# Shaping a minibinder against a DUF1631 family protein

The starting design is a helical, 64-residue minibinder that lays its third and fourth helices against a bacterial DUF1631 family protein.

Target: REEEAHAVALELTRREELSHRVSTGIRALARAEHLPADIVEFAAGPWADVAARAQDDQPGEDDPGGYLAAVTELFWLARPELAARSPERLEPAAVHVLRILREGLDRIGHDPGMTAAVLDRVAELH

Starting binder: MSAEELDRAYDALPPAQKEIVERIARRIEAEGKDAEDAFPAGYRRFETPEEREVLFLLFIRLLR

Predicted complex (target, then binder):
Amino acid sequence: REEEAHAVALELTRREELSHRVSTGIRALARAEHLPADIVEFAAGPWADVAARAQDDQPGEDDPGGYLAAVTELFWLARPELAARSPERLEPAAVHVLRILREGLDRIGHDPGMTAAVLDRVAELH
Amino acid sequence: MSAEELDRAYDALPPAQKEIVERIARRIEAEGKDAEDAFPAGYRRFETPEEREVLFLLFIRLLR
């Protein structure tokens, strides 16, 4: 019981460190682009935790669930000048991102009201 | 994406894009895994969503 609690505490600390590393990478990407602050805080906060949990569950994968790739797609959607260069990709990208965000947020049991608000905000970008 | 798939994606990058990845790796090695400035160098050379995905996944791999 005490050993079990110690193992759980060590695993939570490792996951938090992984989430922090992912969040750092997401913020570095966002700094290279002028993105809306709410999008950055979502991606570097709860979404980083989604990606870290997936990585922890499937350590042989670089991007299990496609959650890290979804960040680059979300940030691309948030940059009108880049999206304008390939306008035929806008709707497919938006549909794909919304599906992945819903899947990932449901995976961590995110509050349904907060999930809906994030998805509405992403839909507003286009 | 599996580690093998990402390795193949790196191997397929043009030399200029590989050099950008290597510069990022050197910056992280020199400054530690909180080297936020390491990423911006040459980012604009990765213009498509697919290219940016590969660069970002490699960057996260280096930070982890």

Binder F39, Y43, F56, F59 and I60 cover a largely nonpolar target surface that includes G25, A28, L29 and L68. Both ends of the binder reach the acidic target loop around D62. All structures and binding outcomes here are predicted, not measured.

Each candidate is made from, and compared with, the parent, meaning the best design so far.

## R64D

Problem: The binder's terminal R64 touches target L18, hydrogen-bonds to Q55 and forms a salt bridge with D62. What does reversing its charge do?

Solution: The change is expected to reduce affinity. D64 gives up those contacts and only grazes target R21. An acid probably suits the acidic loop poorly.

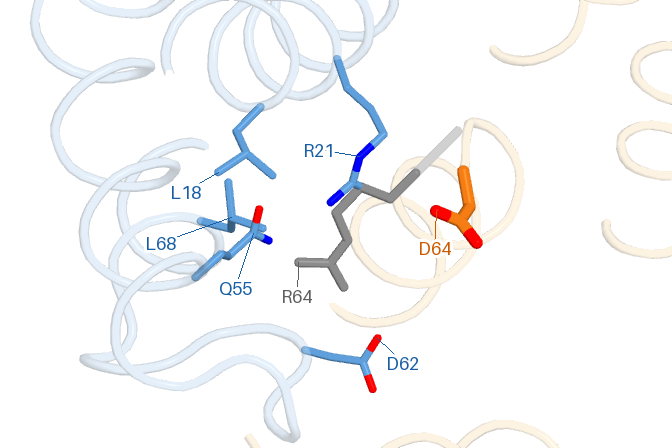
R64D, with the old side chain gray, the new one orange, and target L18, R21, Q55, D62 and L68 blue. Dashes in these pictures mark polar contacts in a single prediction; the discussion ignores those that don't recur across predictions.

## L63Y

Problem: Binder L63, in helix 4, rests on target T24. How does tyrosine fare there?

Solution: Reduced affinity is expected. Y63 still meets T24, but binder I60 loses target V22, suggesting that the larger ring disturbs neighboring packing.

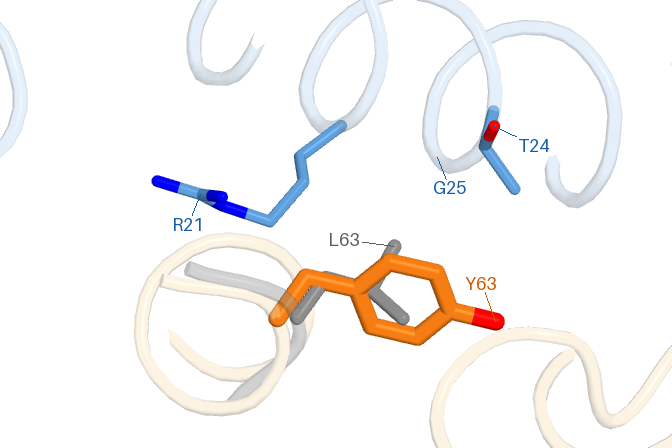
L63Y beside target R21, T24 and G25.

## R44D

Problem: Binder R44, in helix 3, lies near the similarly charged target R79. What follows from making it acidic?

Solution: Predicted affinity is about the same, so the parent stays. D44 finds no lasting partner, and the repulsion it removes is probably minor.

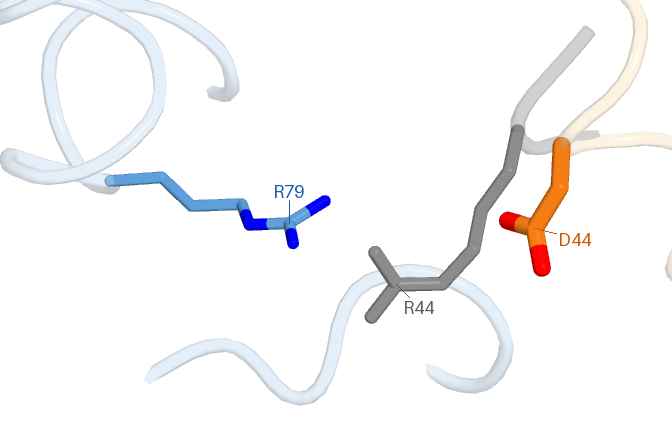
R44D with target R79.

## E50D+L63D

Problem: In helix 4, binder E50 pairs with target R89, while L63 touches target T24. What happens when both become aspartate?

Solution: Together they are expected to reduce affinity. D50 loses its salt bridge, D63 gains one with target R21, and binder I60 leaves target V22. The new charge pair apparently cannot repay the losses, though neither change is isolated.

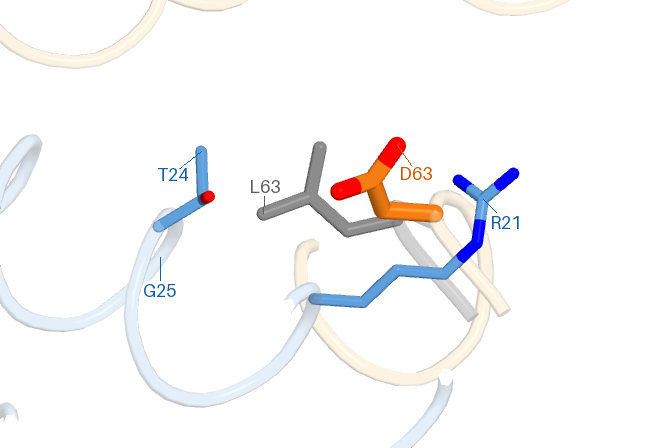
L63D with target R21, T24 and G25.

## R52D

Problem: Binder R52, in helix 4, forms a salt bridge with target E33 but also sits near target R79. How does aspartate compare?

Solution: Affinity is expected to hold level, and the change is not kept. D52 touches target T72, while binder F46 gains target L29, E33 and F75. New packing and less repulsion may offset the lost bridge.

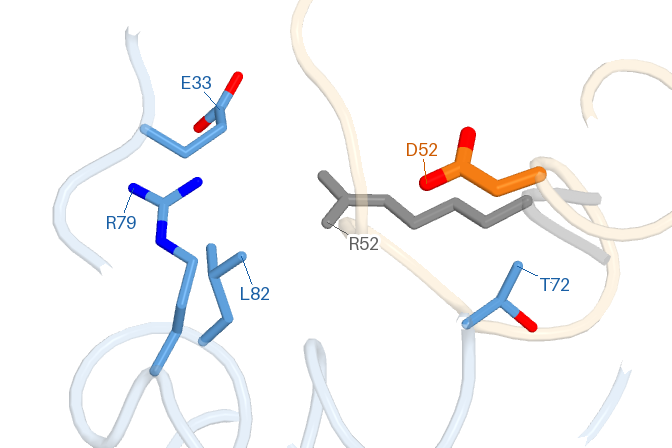
R52D among target E33, T72, R79 and L82.

## F56T

Problem: From helix 4, binder F56 contacts target G25, I26, L29, L68, V71 and T72. What does threonine do here?

Solution: It is expected to reduce affinity sharply, and no reliable bound arrangement emerges. A small, polar side chain probably cannot fill the hydrophobic space that the ring occupies.

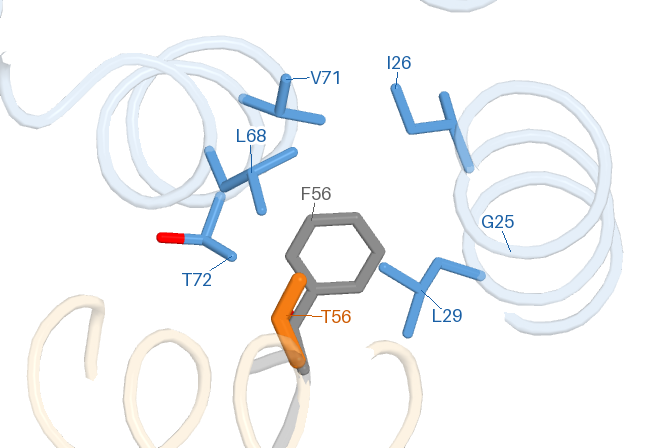
F56T amid target G25, I26, L29, L68, V71 and T72.

## F39N+L63A

Problem: Binder F39, in helix 3, covers target A28 and L29, and binder L63 meets target T24. What if they become asparagine and alanine?

Solution: A large reduction in affinity is expected, and the binder's placement becomes uncertain. Loss of nonpolar surface is the likely cause, but each change's share is unknown.

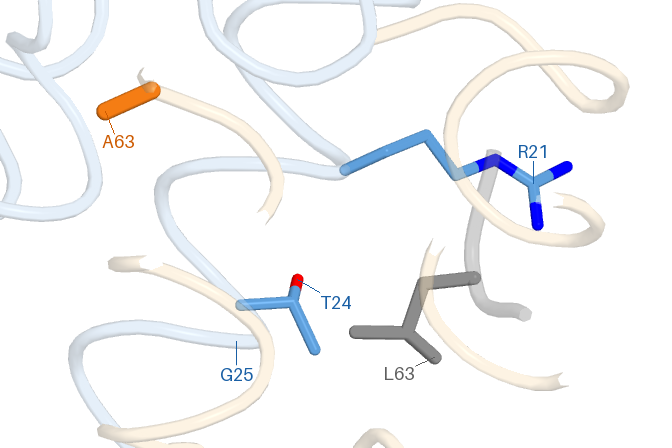
L63A, overlaid on the parent's pose, with target R21, T24 and G25.

## E47D

Problem: Binder E47 sits in a loop without consistent target contact. Does shortening it matter?

Solution: Expected affinity is essentially unchanged, and the parent stands. D47 also lacks a partner. Binder K33 stops touching target R21, apparently at little cost.

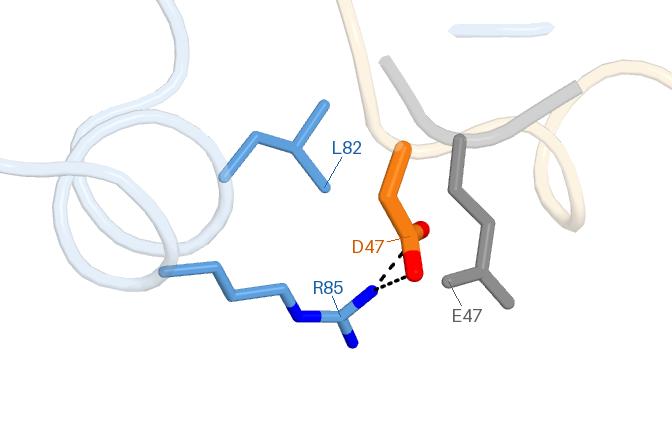
E47D with target L82 and R85.

## E50D+L57E

Problem: Binder E50 pairs with target R89, and L57, further along helix 4, lies against target D63 and L68. What comes of shortening the first and charging the second?

Solution: This candidate is expected to reduce affinity greatly, and it cannot be placed reliably on the target. Glutamate beside acidic D63 and nonpolar L68 is plausibly costly, although E50D may contribute.

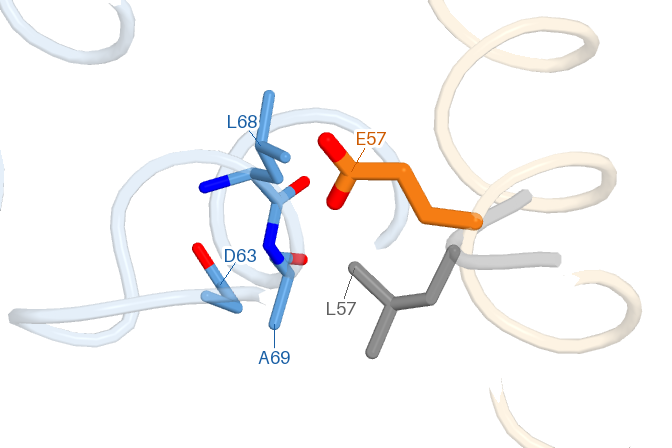
L57E, overlaid on the parent's pose, with target D63, L68 and A69.

## E36Q

Problem: Binder E36, in helix 3, makes a salt bridge with target R31. What is the effect of neutralizing it?

Solution: Little difference in affinity is expected, so the parent remains. A hydrogen bond involving backbone links Q36 to R31, suggesting that the charge pair is dispensable.

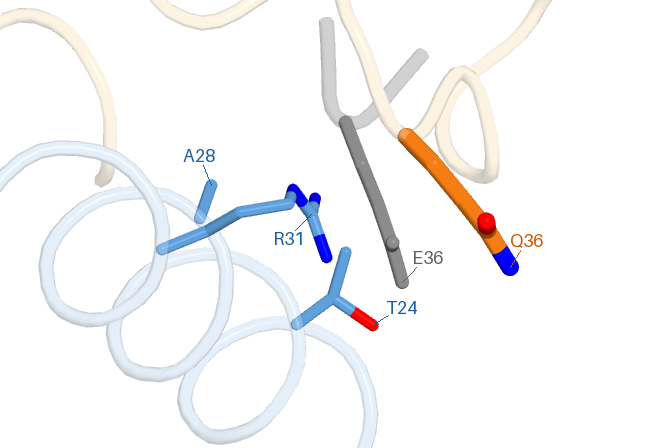
E36Q near target T24, A28 and R31.

## R52Y+L63S

Problem: Binder R52 pairs with target E33, and binder L63 leans on target T24. How do tyrosine and serine serve in their places?

Solution: The pair is expected to reduce affinity. Y52 merely brushes target E33 and T72, while S63 trades T24 for a backbone hydrogen bond with target R21. Binder I60 again loses target V22, hinting at poorer packing, but R52Y may share responsibility.

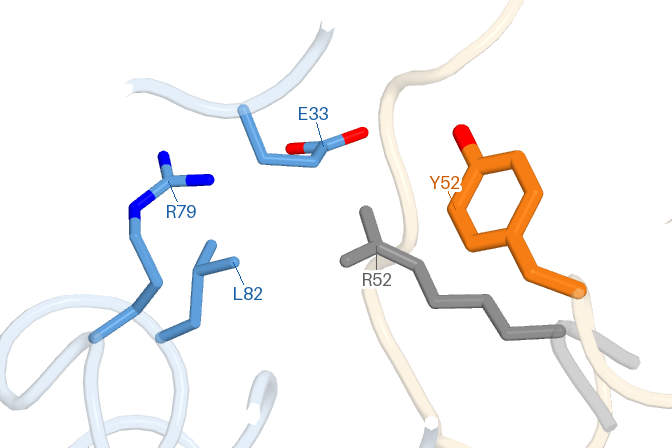
R52Y with target E33, R79 and L82.

## P49E+E53R

Problem: Early in helix 4, binder P49 touches target W76 and R89, and binder E53 touches target A69. What do glutamate and arginine, respectively, bring?

Solution: They are expected to enhance affinity, and this candidate becomes the parent. E49 keeps W76, and R53 reaches target T72 as well as A69, although binder E50 loses its bridge to R89. Arginine's longer reach may help, but the gain belongs to the pair.

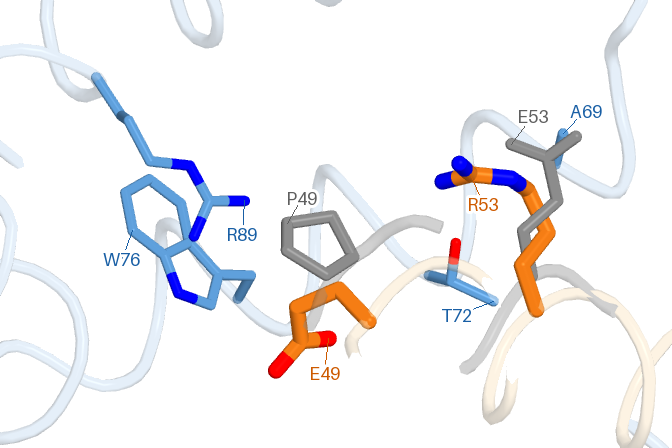
P49E+E53R with target A69, T72, W76 and R89.

## P40V

Problem: Binder P40, in helix 3, has no persistent target contact. What happens with valine?

Solution: Enhanced affinity is expected, and the change joins the parent. V40 settles against target R31 and A32, while binder E36 gains target A28 and loses its bridge to R31. Added packing probably helps, and removing proline may also steady the helix.

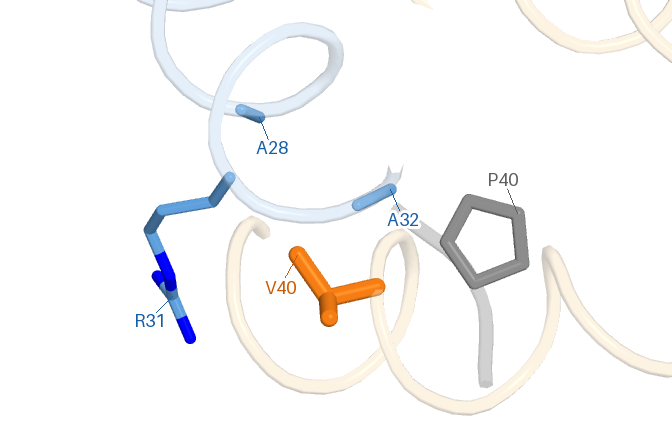
P40V beside target A28, R31 and A32.

## A25V

Problem: Binder A25, in helix 2, does not engage the target. Does a bulkier side chain make a difference?

Solution: The change is expected to reduce affinity. V25 makes no contact either, while target A28 gains binder V40 and loses binder F59. These shifts do not clearly explain the result.

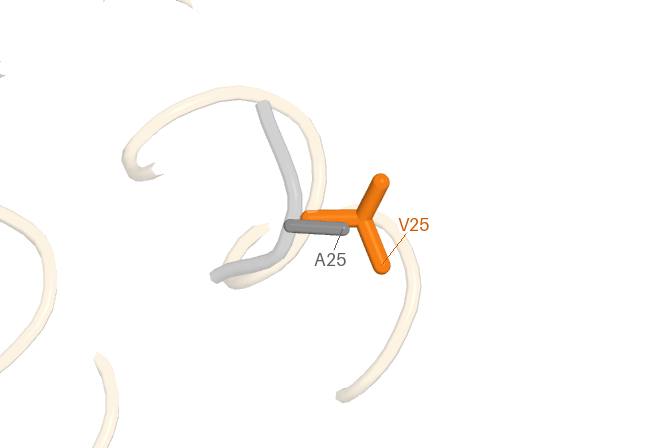
A25V, with no target residue near enough to draw.

## F39W

Problem: Binder F39 lies over target A28 and L29. How does a larger aromatic ring perform?

Solution: Tryptophan is expected to reduce affinity severely. W39 touches the same residues, but binder F56 loses target V71, and binder R64 loses a backbone hydrogen bond with target R21. Binder E36 leaves target T24 and pairs with R31 again. The extra bulk may unsettle the wider interface.

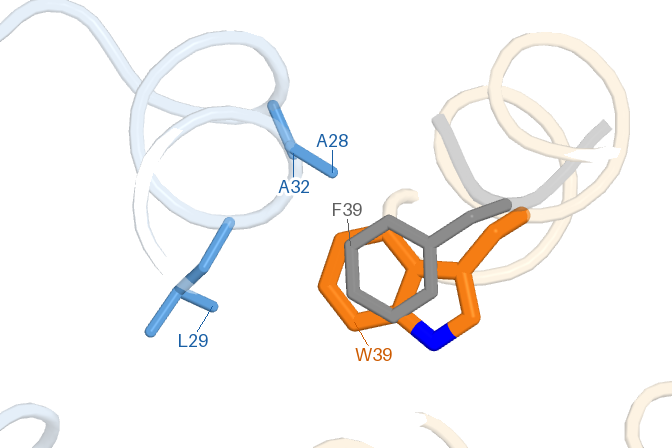
F39W with target A28, L29 and A32.

## A3P+I60M

Problem: Binder A3, in helix 1, skims target G60 and D62, while I60, in helix 4, contacts target V22, G25 and L68. What do proline and methionine do?

Solution: Predicted affinity stays about level, and neither change is kept. M60 retains isoleucine's partners, probably because it is similarly nonpolar. P3 meets target E61 and binder R64 gains hydrogen bonds to target backbone, but binder M1 loses its own.

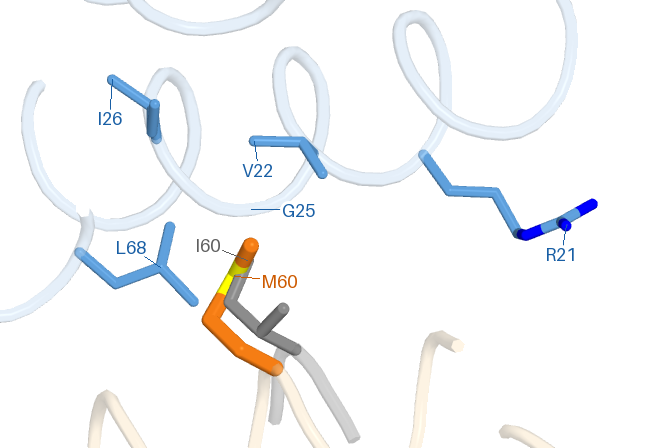
I60M among target R21, V22, G25, I26 and L68.

## A3P

Problem: Binder A3 lightly contacts target G60 and D62. What does proline do alone?

Solution: No appreciable shift in affinity is expected, so the parent is retained. P3 again touches target E61, while binder M1 loses its backbone hydrogen bonds with target D62 and D63. These effects may cancel, or both may be small.

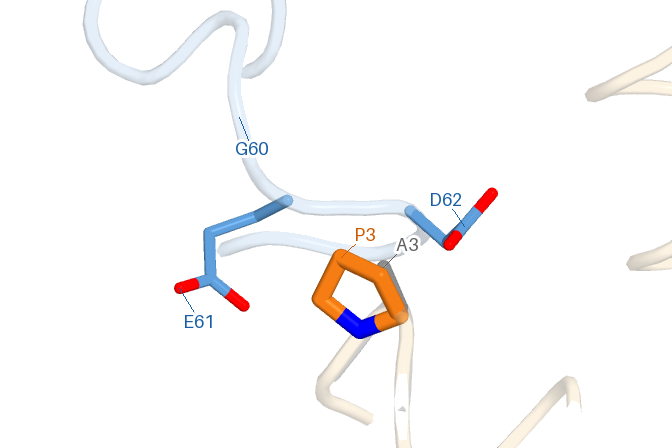
A3P beside target G60, E61 and D62.

## The resulting design

The best design carries P40V+P49E+E53R, which together are expected to enhance affinity greatly over the start. Its interface is predicted with confidence.

Final binder: MSAEELDRAYDALPPAQKEIVERIARRIEAEGKDAEDAFVAGYRRFETEEERRVLFLLFIRLLR

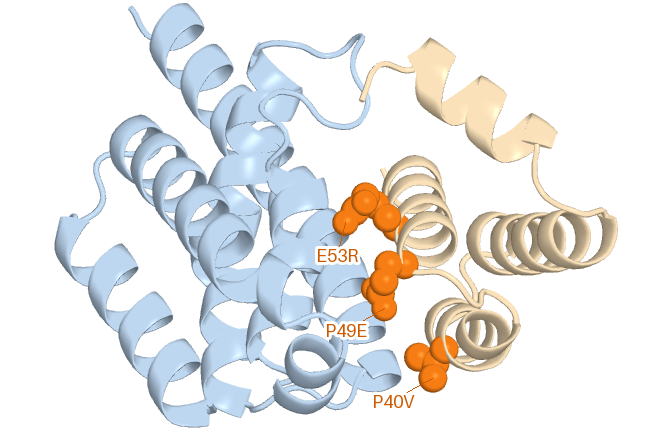
The final complex, with the target pale blue, the binder pale orange and the side chains of P40V+P49E+E53R as orange spheres.

## What this target wants

The predictions favor a closely fitted nonpolar face on binder helices 3 and 4. Phenylalanine suits position 56, among target I26, L29, L68 and V71, and position 39, over target A28 and L29. Valine at 40 extends this face to target R31 and A32. Leucine is preferred at 63 and probably at 57, while 60 appears to accept isoleucine or methionine.

At the edges, the predictions favor binder R64 against target Q55 and D62, and binder E49 together with R53 near target W76, A69 and T72. The charges at binder positions 36, 44 and 52 seem negotiable.

The changes to avoid are a small polar residue at 56, tryptophan at 39, tyrosine at 63, aspartate at 64 and, even away from the interface, valine at 25. Polar replacements at 39, 57 and 63 also look unfavorable, though that evidence comes only from paired changes.